# Nanobody mutations against an Aliidongia gamma-glutamylcyclotransferase

Target, gamma-glutamylcyclotransferase from Aliidongia: MTTPRRYFAYGSNIVARQMTHRCPAARAVGHARLDGWRFRIMTRGFATIVPDPAAHVLGVVWALTPDCETALDRYEGVARSLYLKHEIPVEGFDTLVYVASDEAPGAPKPGYLEAIIAAAVERAFAPDYVAAELLPWLAR

Starting nanobody (VHH, 116 residues): QVQLQESGGGLVQAGGSLRLSCAASGNIDSSWLMGWYRQAPGKEREFVAGILRRRLYYADSVKGRFTISRDNAKNTVYLQMNSLKPEDTAVYYCAAFNFGGYRSYWGQGTQVTVSS

Backbone model:
């Protein structure tokens, strides 16, 4: 049985236009919540998540083809260990998640976080999540 | 291009109220995220409240006490602060973010001091 790979996006790949560009064959499955992790902007100015038992991350689950996963691995710099591949249960299903190897906090690249926030708002992510977890990083 | 000027800060007793104003000069519309951030001495700047179109965002520490609003005709954003606590003492900054733009704009800040 050929089952599409589940992928949980929490950063720029929640922006539908961008994800479609990177992975034309990927299909949005829905929105999901990943408990036990917290959103962070790391030192290179991009999104990651870090373990935090008191927190959660909202995101989008995508169904990937093998070609999509290969393209995402290249984009995420997996061969250079910029992001590492994790298998994490997301709402009960083993799910691919990219986590940056650098977890230290930094300032977002210009326009990068704004795009994530715009997508989160358009997707109707809980206002409390946007306020608590995304908007604070605009001050960095 | 865009300049933001805060006003309305000052000294107030705990339990009191203040209203901050942020007047914007330049081309801002309701599609921009307008917000208030604050910085207490020795602390990182933290998010307080934000407004985007009709959506309102609040930090947990201010929910139920602070209200953000916008007057598009006056190009001004307000922060109504009620039930003030000494912990609210900080410099309050107005900020504007264009989602499609590549820049943020910040005011110079206004001091709010809440005495016990």
């Amino acid at each position: 049985m050929t089952t599409p790979r589940r992928y949980f996006a929490y950063g720029s790949n929640i922006v539908a236009r961008q994800m479609t560009h990177r992975c034309p064959a990927a299909r949005a499955v829905g929105h999901a919540r990943l408990d036990g992790w917290r959103f962070r902007i790391m030192t290179r100015g991009f999104a990651t998540i870090v373990p935090d038992p008191a927190a959660h991350v909202l995101g989008v689950v995508w169904a990937l083809t093998p070609d999509c996963e290969t393209a995402l691995d290249r984009y995420e710099g997996v061969a250079r260990s910029l992001y590492l591949k994790h298998e994490i249960p997301v709402e009960g299903f083993d799910t691919l998640v990219y986590v940056a190897s650098d977890e230290a906090p930094g300032a977002p690249k210009p326009g990068y976080l704004e795009a994530i926030i715009a997508a989160a708002v358009e997707r109707a992510f809980a206002p409390d999540y946007v306020a608590a977890e995304l908007l604070p990083w605009l001050a960095r | 291009q865009v300049q933001l000027q805060e006003s309305g800060g000052g000294l107030v007793q705990a339990g009191g109220s203040l209203r901050l104003s942020c007047a914007a000069s330049g081309n801002i519309d309701s599609s921009w995220l307008m917000g208030w951030y604050r910085q207490a001495p020795g602390k990182e700047r933290e998010f307080v409240a934000g407004i985007l179109r009709r959506r309102l965002y609040y930090a947990d520490s201010v929910k139920g006490r602070f209200t953000i609003s916008r007057d598009n005709a006056k190009n001004t954003v307000y922060l109504q602060m009620n039930s003030l606590k000494p912990e609210d003492t900080a410099v309050y900054y107005c900020a504007a973010f264009n989602f499609g733009g590549y820049r943020s704009y910040w005011g110079q800040g206004t001091q709010v001091t809440v005495s016990s």

All structures and outcomes here were computed rather than measured, so they are a model's predictions about binding. Residues are numbered sequentially along each chain, not by an antibody scheme.

The site was a mostly helical surface near the target's C-terminus. Binder CDR3 lay over target Gly111, Glu114, Ile117, Ala118 and Leu138, while CDR2 covered target Val121, Pro127, Val130, Ala131 and Leu135. Binder Leu33, in CDR1, also met target Leu135. The framework took part as well: binder Tyr37, Arg45, Phe47 and Trp106 gathered along the target stretch from Ala131 to Ala139, and binder Lys63 formed a salt bridge with target Asp128.

## Aromatic side chains of CDR2 and CDR3

Candidate 1 carried Phe99Trp in CDR3 and underperformed the starting design, the first reference, by a wide margin in silico. Binder Phe99 had rested against target Glu114, Ile117 and Ala118, and tryptophan kept the same partners. The contacts therefore did not explain the drop, although the larger indole may have been harder to fit against the helix. Phe99 was retained.

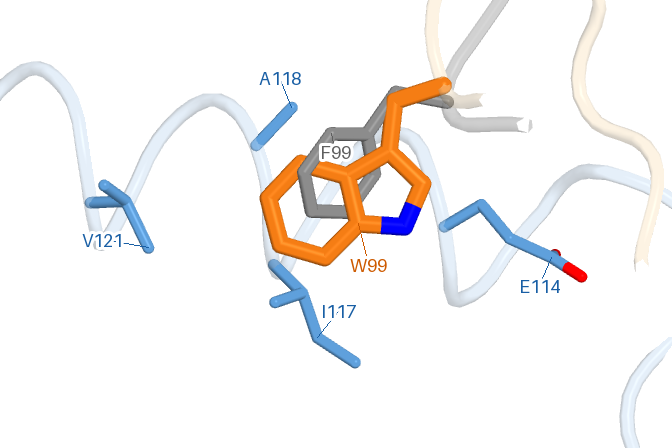
Binder Phe99Trp beside target Glu114, Ile117, Ala118 and Val121, with the old side chain gray, the new one orange and target residues blue. In every panel, a dashed line is a polar contact in that particular model; the discussion ignores those that don't recur across predictions.

Candidate 2 combined Tyr57Gly with Tyr102Asp and fell far below the reference in silico. In CDR2, binder Tyr57 had covered a nonpolar patch of target Pro127, Val130, Ala131 and Leu135, while Tyr102 in CDR3 lay against target Gly111. The mutant could not be placed reliably on the target. Removing both rings plausibly cost much of the buried surface, but their effects could not be separated. Neither mutation was kept.

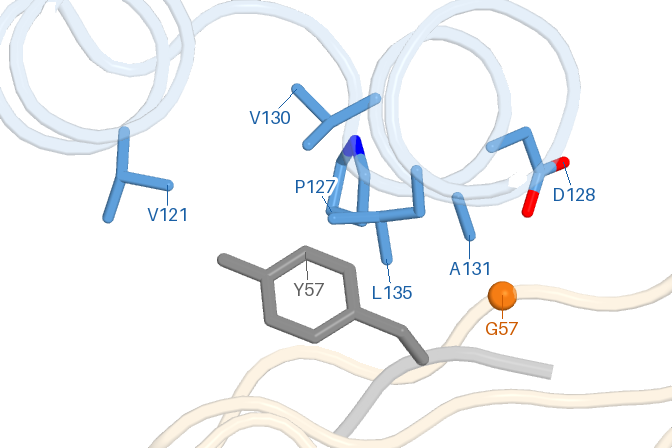
Binder Tyr57Gly with target Pro127, Val130, Ala131 and Leu135 among the surrounding residues.

## Around target Glu114 and Val121

With Ile28Val, Leu52Asn and Ser104Thr, candidate 3 outperformed the reference in silico. Binder position 28, in CDR1, had no consistent target contact before or after. Binder Leu52 had leaned on target Val121, which asparagine only grazed. In CDR3, Thr104 made a hydrogen bond to target Glu114, where serine had lacked a steady partner. Threonine's branched side chain may have helped to orient that part of the loop.

Contacts also appeared elsewhere: binder Tyr37 packed against target Leu135, binder Arg55 against target Ala124, and binder Glu44 formed a salt bridge with target Arg140. The gain could not be assigned to any one mutation, and all three passed into the new reference.

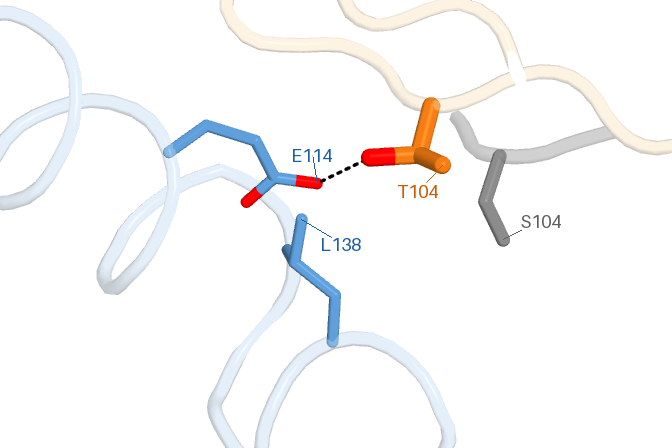
Binder Ser104Thr near target Glu114 and Leu138.

Candidate 4, Arg103Asn with Thr104Ile, underperformed heavily in silico. Binder Arg103 had only brushed target Glu114, whereas Thr104 was hydrogen-bonded to it. No dependable binding geometry emerged for the mutant. Isoleucine is branched like threonine but has no hydroxyl to offer a carboxylate, and asparagine removed a nearby positive charge. Either loss could have mattered, and the reference stayed as it was.

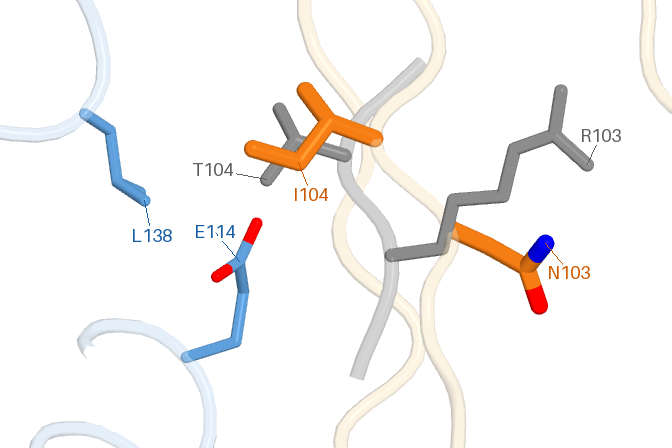
Binder Thr104Ile and Arg103Asn, laid onto the earlier design's pose, with target Glu114 and Leu138.

## The CDR3 face and the edge of CDR2

Tyr58Phe, Phe97Trp and Tyr102Phe together left candidate 5 far behind the reference in silico. Binder position 58 skimmed target Ala131 with either ring. Binder Phe97 had sat against target Glu114, Ile117 and Leu138, but tryptophan made only glancing contacts with Glu114, Leu135 and Leu138. Binder Phe102 held on to target Glu114 and Ala115 while losing the tyrosine's contact with Gly111.

Each exchange preserved an aromatic ring, so aromatic character alone was insufficient. Excess bulk at 97 or the missing hydroxyl at 102 may have loosened the fit. All three mutations were dropped.

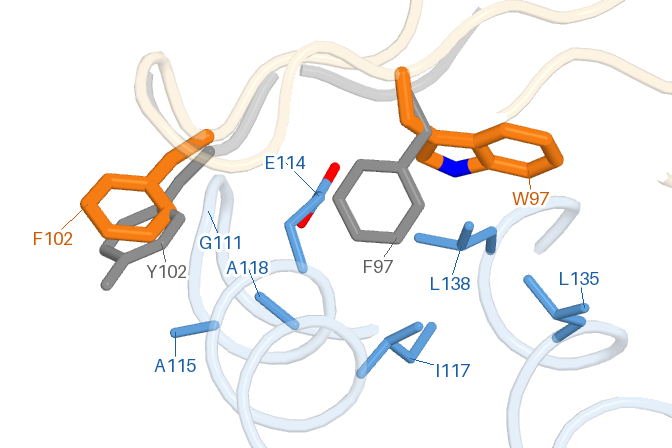
Binder Tyr102Phe and Phe97Trp with target residues including Gly111, Glu114, Ala115, Ile117 and Leu138.

Candidate 6 had the single CDR2 mutation Arg54Trp and underperformed in silico. Binder Arg54 had just reached target Glu122, and tryptophan found no lasting partner. The mutation may have traded a weak charge attraction for a large, exposed hydrophobic ring, though so marginal a contact gave little to reason from. Arginine stayed.

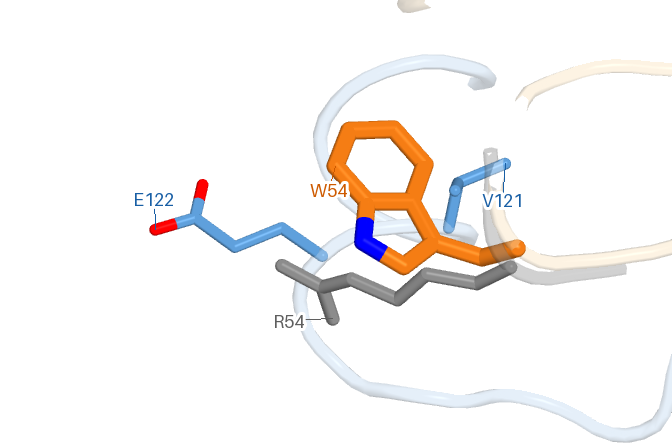
Binder Arg54Trp near target Val121 and Glu122.

Candidate 7 paired Tyr102Pro with Thr104Ser and strongly underperformed the reference in silico. Binder Tyr102 had covered target Gly111, Glu114 and Ala115, whereas proline only grazed Pro110, Gly111 and Glu114. Binder Ser104 lost the hydrogen bond to target Glu114 despite having a hydroxyl.

Binder Phe99 gained contact with target Glu114, but binder Tyr37 lost its packing against target Leu135, and binder Arg55 its hydrogen bond to the backbone of target Phe125. These scattered changes suggested a shift in how the nanobody sat, perhaps because proline constrained the loop. The pair was not carried forward.

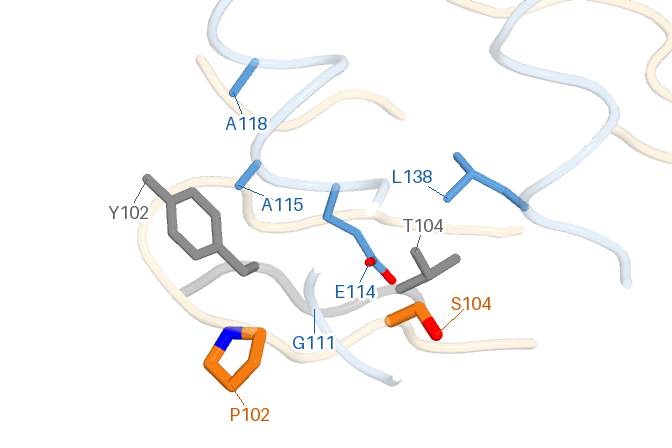
Binder Tyr102Pro and Thr104Ser with target Gly111, Glu114, Ala115, Ala118 and Leu138.

Phe97Asp alone made candidate 8 underperform severely in silico. The binder's phenyl ring had contacted target Glu114, Ile117 and Leu138, and with aspartate the model found no reliable arrangement of the complex. A carboxylate there would probably lose water beside nonpolar side chains and be repelled by target Glu114. The mutation was discarded.

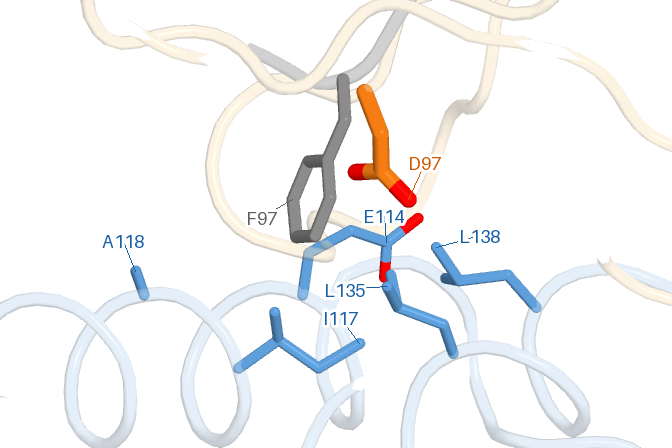
Binder Phe97Asp, laid onto the earlier design's pose, with target Glu114, Ile117, Ala118, Leu135 and Leu138.

## CDR2 and the patch around target Pro127

Candidate 9, Tyr57Met, came out far below the reference in silico. Methionine still reached target Pro127 and Val130 but gave up the tyrosine's contacts with Ala131 and Leu135. This single mutation showed that the prediction was sensitive to binder position 57 itself. A flexible nonpolar chain apparently could not replace a broad ring spanning successive helical turns, and Tyr57 remained.

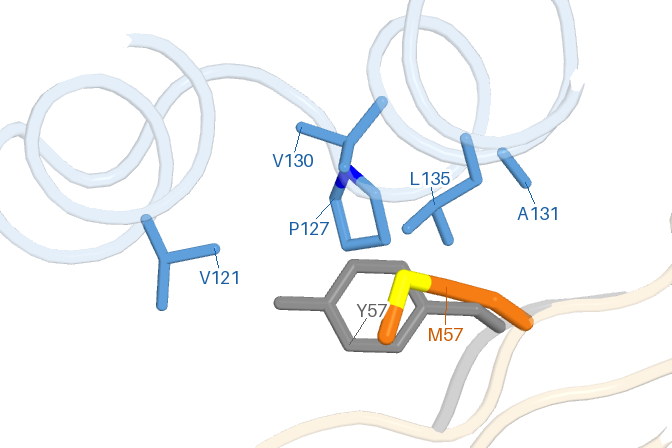
Binder Tyr57Met with target Val121, Pro127, Val130, Ala131 and Leu135.

Candidate 10 introduced Tyr57His and Arg103Lys, and it too underperformed greatly in silico. Binder His57 kept all the tyrosine's partners, and Lys103 brushed target Glu114 much as arginine had. Binder Arg55 moved its packing from target Ala124 and Pro127 to Val121. The contacts at the mutated positions did not account for so large a loss. The smaller, more polar imidazole may have suited the nonpolar patch poorly, but an effect of lysine could not be excluded. Neither was adopted.

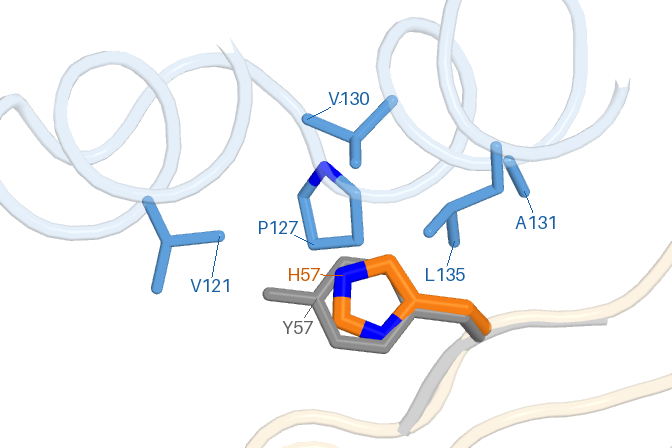
Binder Tyr57His with target Val121, Pro127, Val130, Ala131 and Leu135.

Asn52Trp, Tyr57Asp and Phe99Met made up candidate 11, which trailed the reference by a large margin in silico. Binder Trp52 made fuller contact with target Val121 than asparagine had. However, binder Asp57 kept only target Ala131 and Leu135, and binder Met99 held target Ala118 and Val121 but lost Ile117. Binder Arg55 exchanged target Ala124 for Val121, and binder Tyr102 lost its packing against target Glu114.

A charge on the nonpolar patch was a likely liability, consistent with the other replacements of Tyr57, although this candidate did not isolate it. The reference was unchanged.

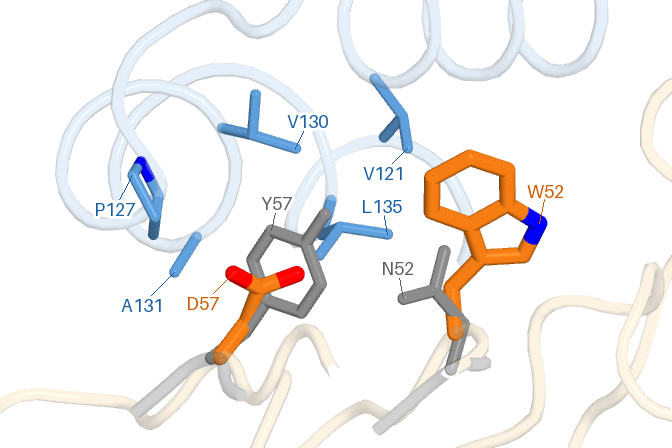
Binder Tyr57Asp and Asn52Trp with target Val121, Pro127, Val130, Ala131 and Leu135.

Candidate 12, with Arg54His and Tyr58Met, roughly matched the reference in silico. Binder His54 lost the faint contact with target Glu122, and Met58 skimmed target Ala131 as tyrosine had. Binder Arg55 also lost its packing against target Ala124 and its hydrogen bond to the Phe125 backbone, suggesting that these were dispensable. Since histidine was tolerated at 54 in this pair, the earlier penalty for tryptophan may have owed more to bulk than to lost charge. The reference was retained.

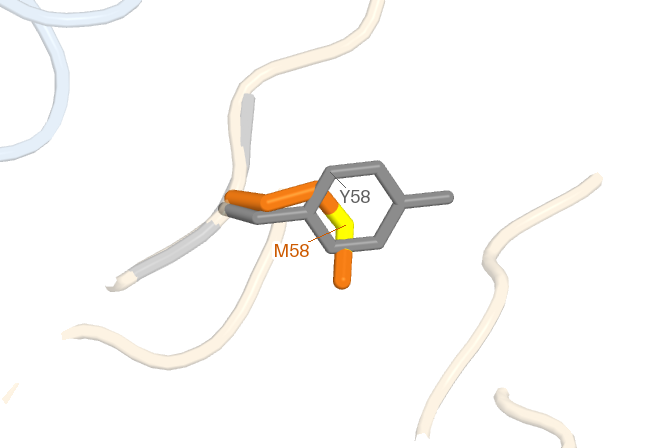
Binder Tyr58Met, with no target residue close enough to be drawn.

Candidate 13 carried only Arg55Thr and outperformed the reference in silico. Binder Arg55 had lain against target Ala124 and Pro127 and hydrogen-bonded to the backbone of Phe125. Threonine kept just the Pro127 contact, so the contacts alone did not explain the gain. Arginine had changed partners across several candidates, and a compact side chain may have met the proline at less cost in flexibility and desolvation. Thr55 entered the reference.

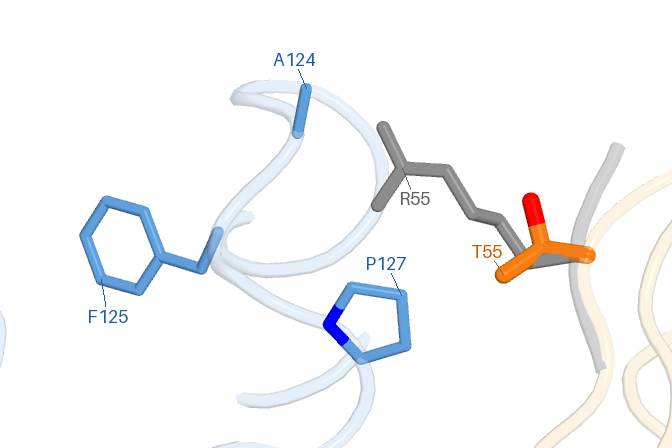
Binder Arg55Thr beside target Ala124, Phe125 and Pro127.

## Nonpolar contacts of CDR3

Phe97Ile and Phe99Leu lifted candidate 14 above the reference in silico. Binder Ile97 kept target Leu138 while giving up Glu114 and Ile117. Binder Leu99 touched target Ala118 and Val121, as Phe99 had in the Thr55 design. Smaller aliphatic side chains may have let the loop settle more easily while keeping this face nonpolar, though neither mutation was tested alone. Both were carried into the new reference.

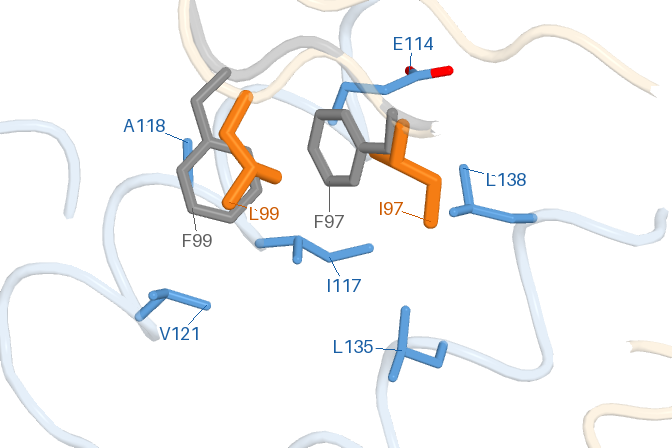
Binder Phe97Ile and Phe99Leu with target residues including Glu114, Ile117, Ala118, Val121 and Leu138.

Candidate 15, Leu99Phe with Arg103His, ran about level with the reference in silico. The restored binder Phe99 added target Ile117 to Ala118 and Val121, and binder Ile97 gained contact with target Glu114. Binder His103, like arginine, only grazed Glu114. The extra contacts brought no net predicted benefit, suggesting that position 99 accepted either leucine or phenylalanine. Neither mutation was kept.

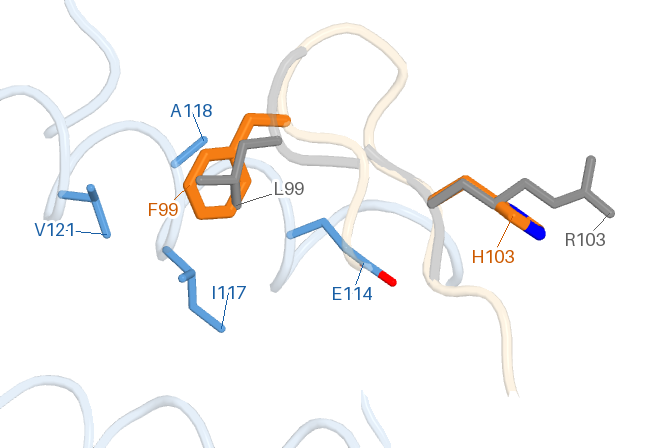
Binder Leu99Phe and Arg103His with target Glu114, Ile117, Ala118 and Val121.

## The whole interface

Candidate 14 was the best design overall. It carried Ile28Val, Leu52Asn, Arg55Thr, Phe97Ile, Phe99Leu and Ser104Thr, far outperformed the starting nanobody in silico, and had a confidently predicted interface.

Final nanobody: QVQLQESGGGLVQAGGSLRLSCAASGNVDSSWLMGWYRQAPGKEREFVAGINRRTLYYADSVKGRFTISRDNAKNTVYLQMNSLKPEDTAVYYCAAINLGGYRTYWGQGTQVTVSS

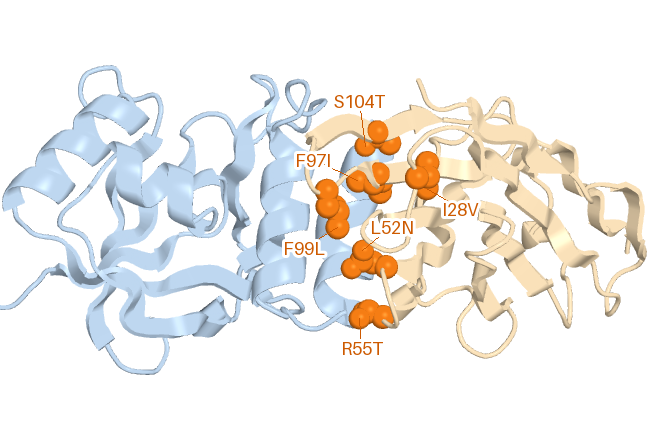
The final complex, with the target pale blue, the binder pale orange and side chains that differ from the start as orange spheres.

The predictions favored a binder that covered this target's nonpolar helical surface with closely fitting side chains. Tyrosine was preferred at binder position 57, over target Pro127, Val130, Ala131 and Leu135, with a compact threonine at 55 beside Pro127. In CDR3, they favored moderate hydrophobic bulk: isoleucine at 97 against target Leu138, and leucine or phenylalanine at 99 against target Ala118 and Val121. The best designs also had binder Tyr102 over target Gly111, Glu114 and Ala115, and binder Thr104 hydrogen-bonded to Glu114, although those positions were only ever changed in combinations.

Binder Leu33, Tyr37, Arg45, Phe47 and Trp106 supplied the packing around target Leu135 and Ala139, flanked by salt bridges from binder Glu44 to target Arg140 and binder Lys63 to target Asp128. None of these was mutated, so their preferences remained untested. Binder positions 54, 58 and 103 were peripheral and tolerated some replacements.

The predictions disfavored tryptophan at binder positions 54 and 99, aspartate at 97, and every candidate that gave up Tyr57, Tyr102 or Thr104. Tryptophan at 97 was also suspect, though tested only with other mutations. Overall, they favored suitable size and polarity over bigger side chains or additional contacts.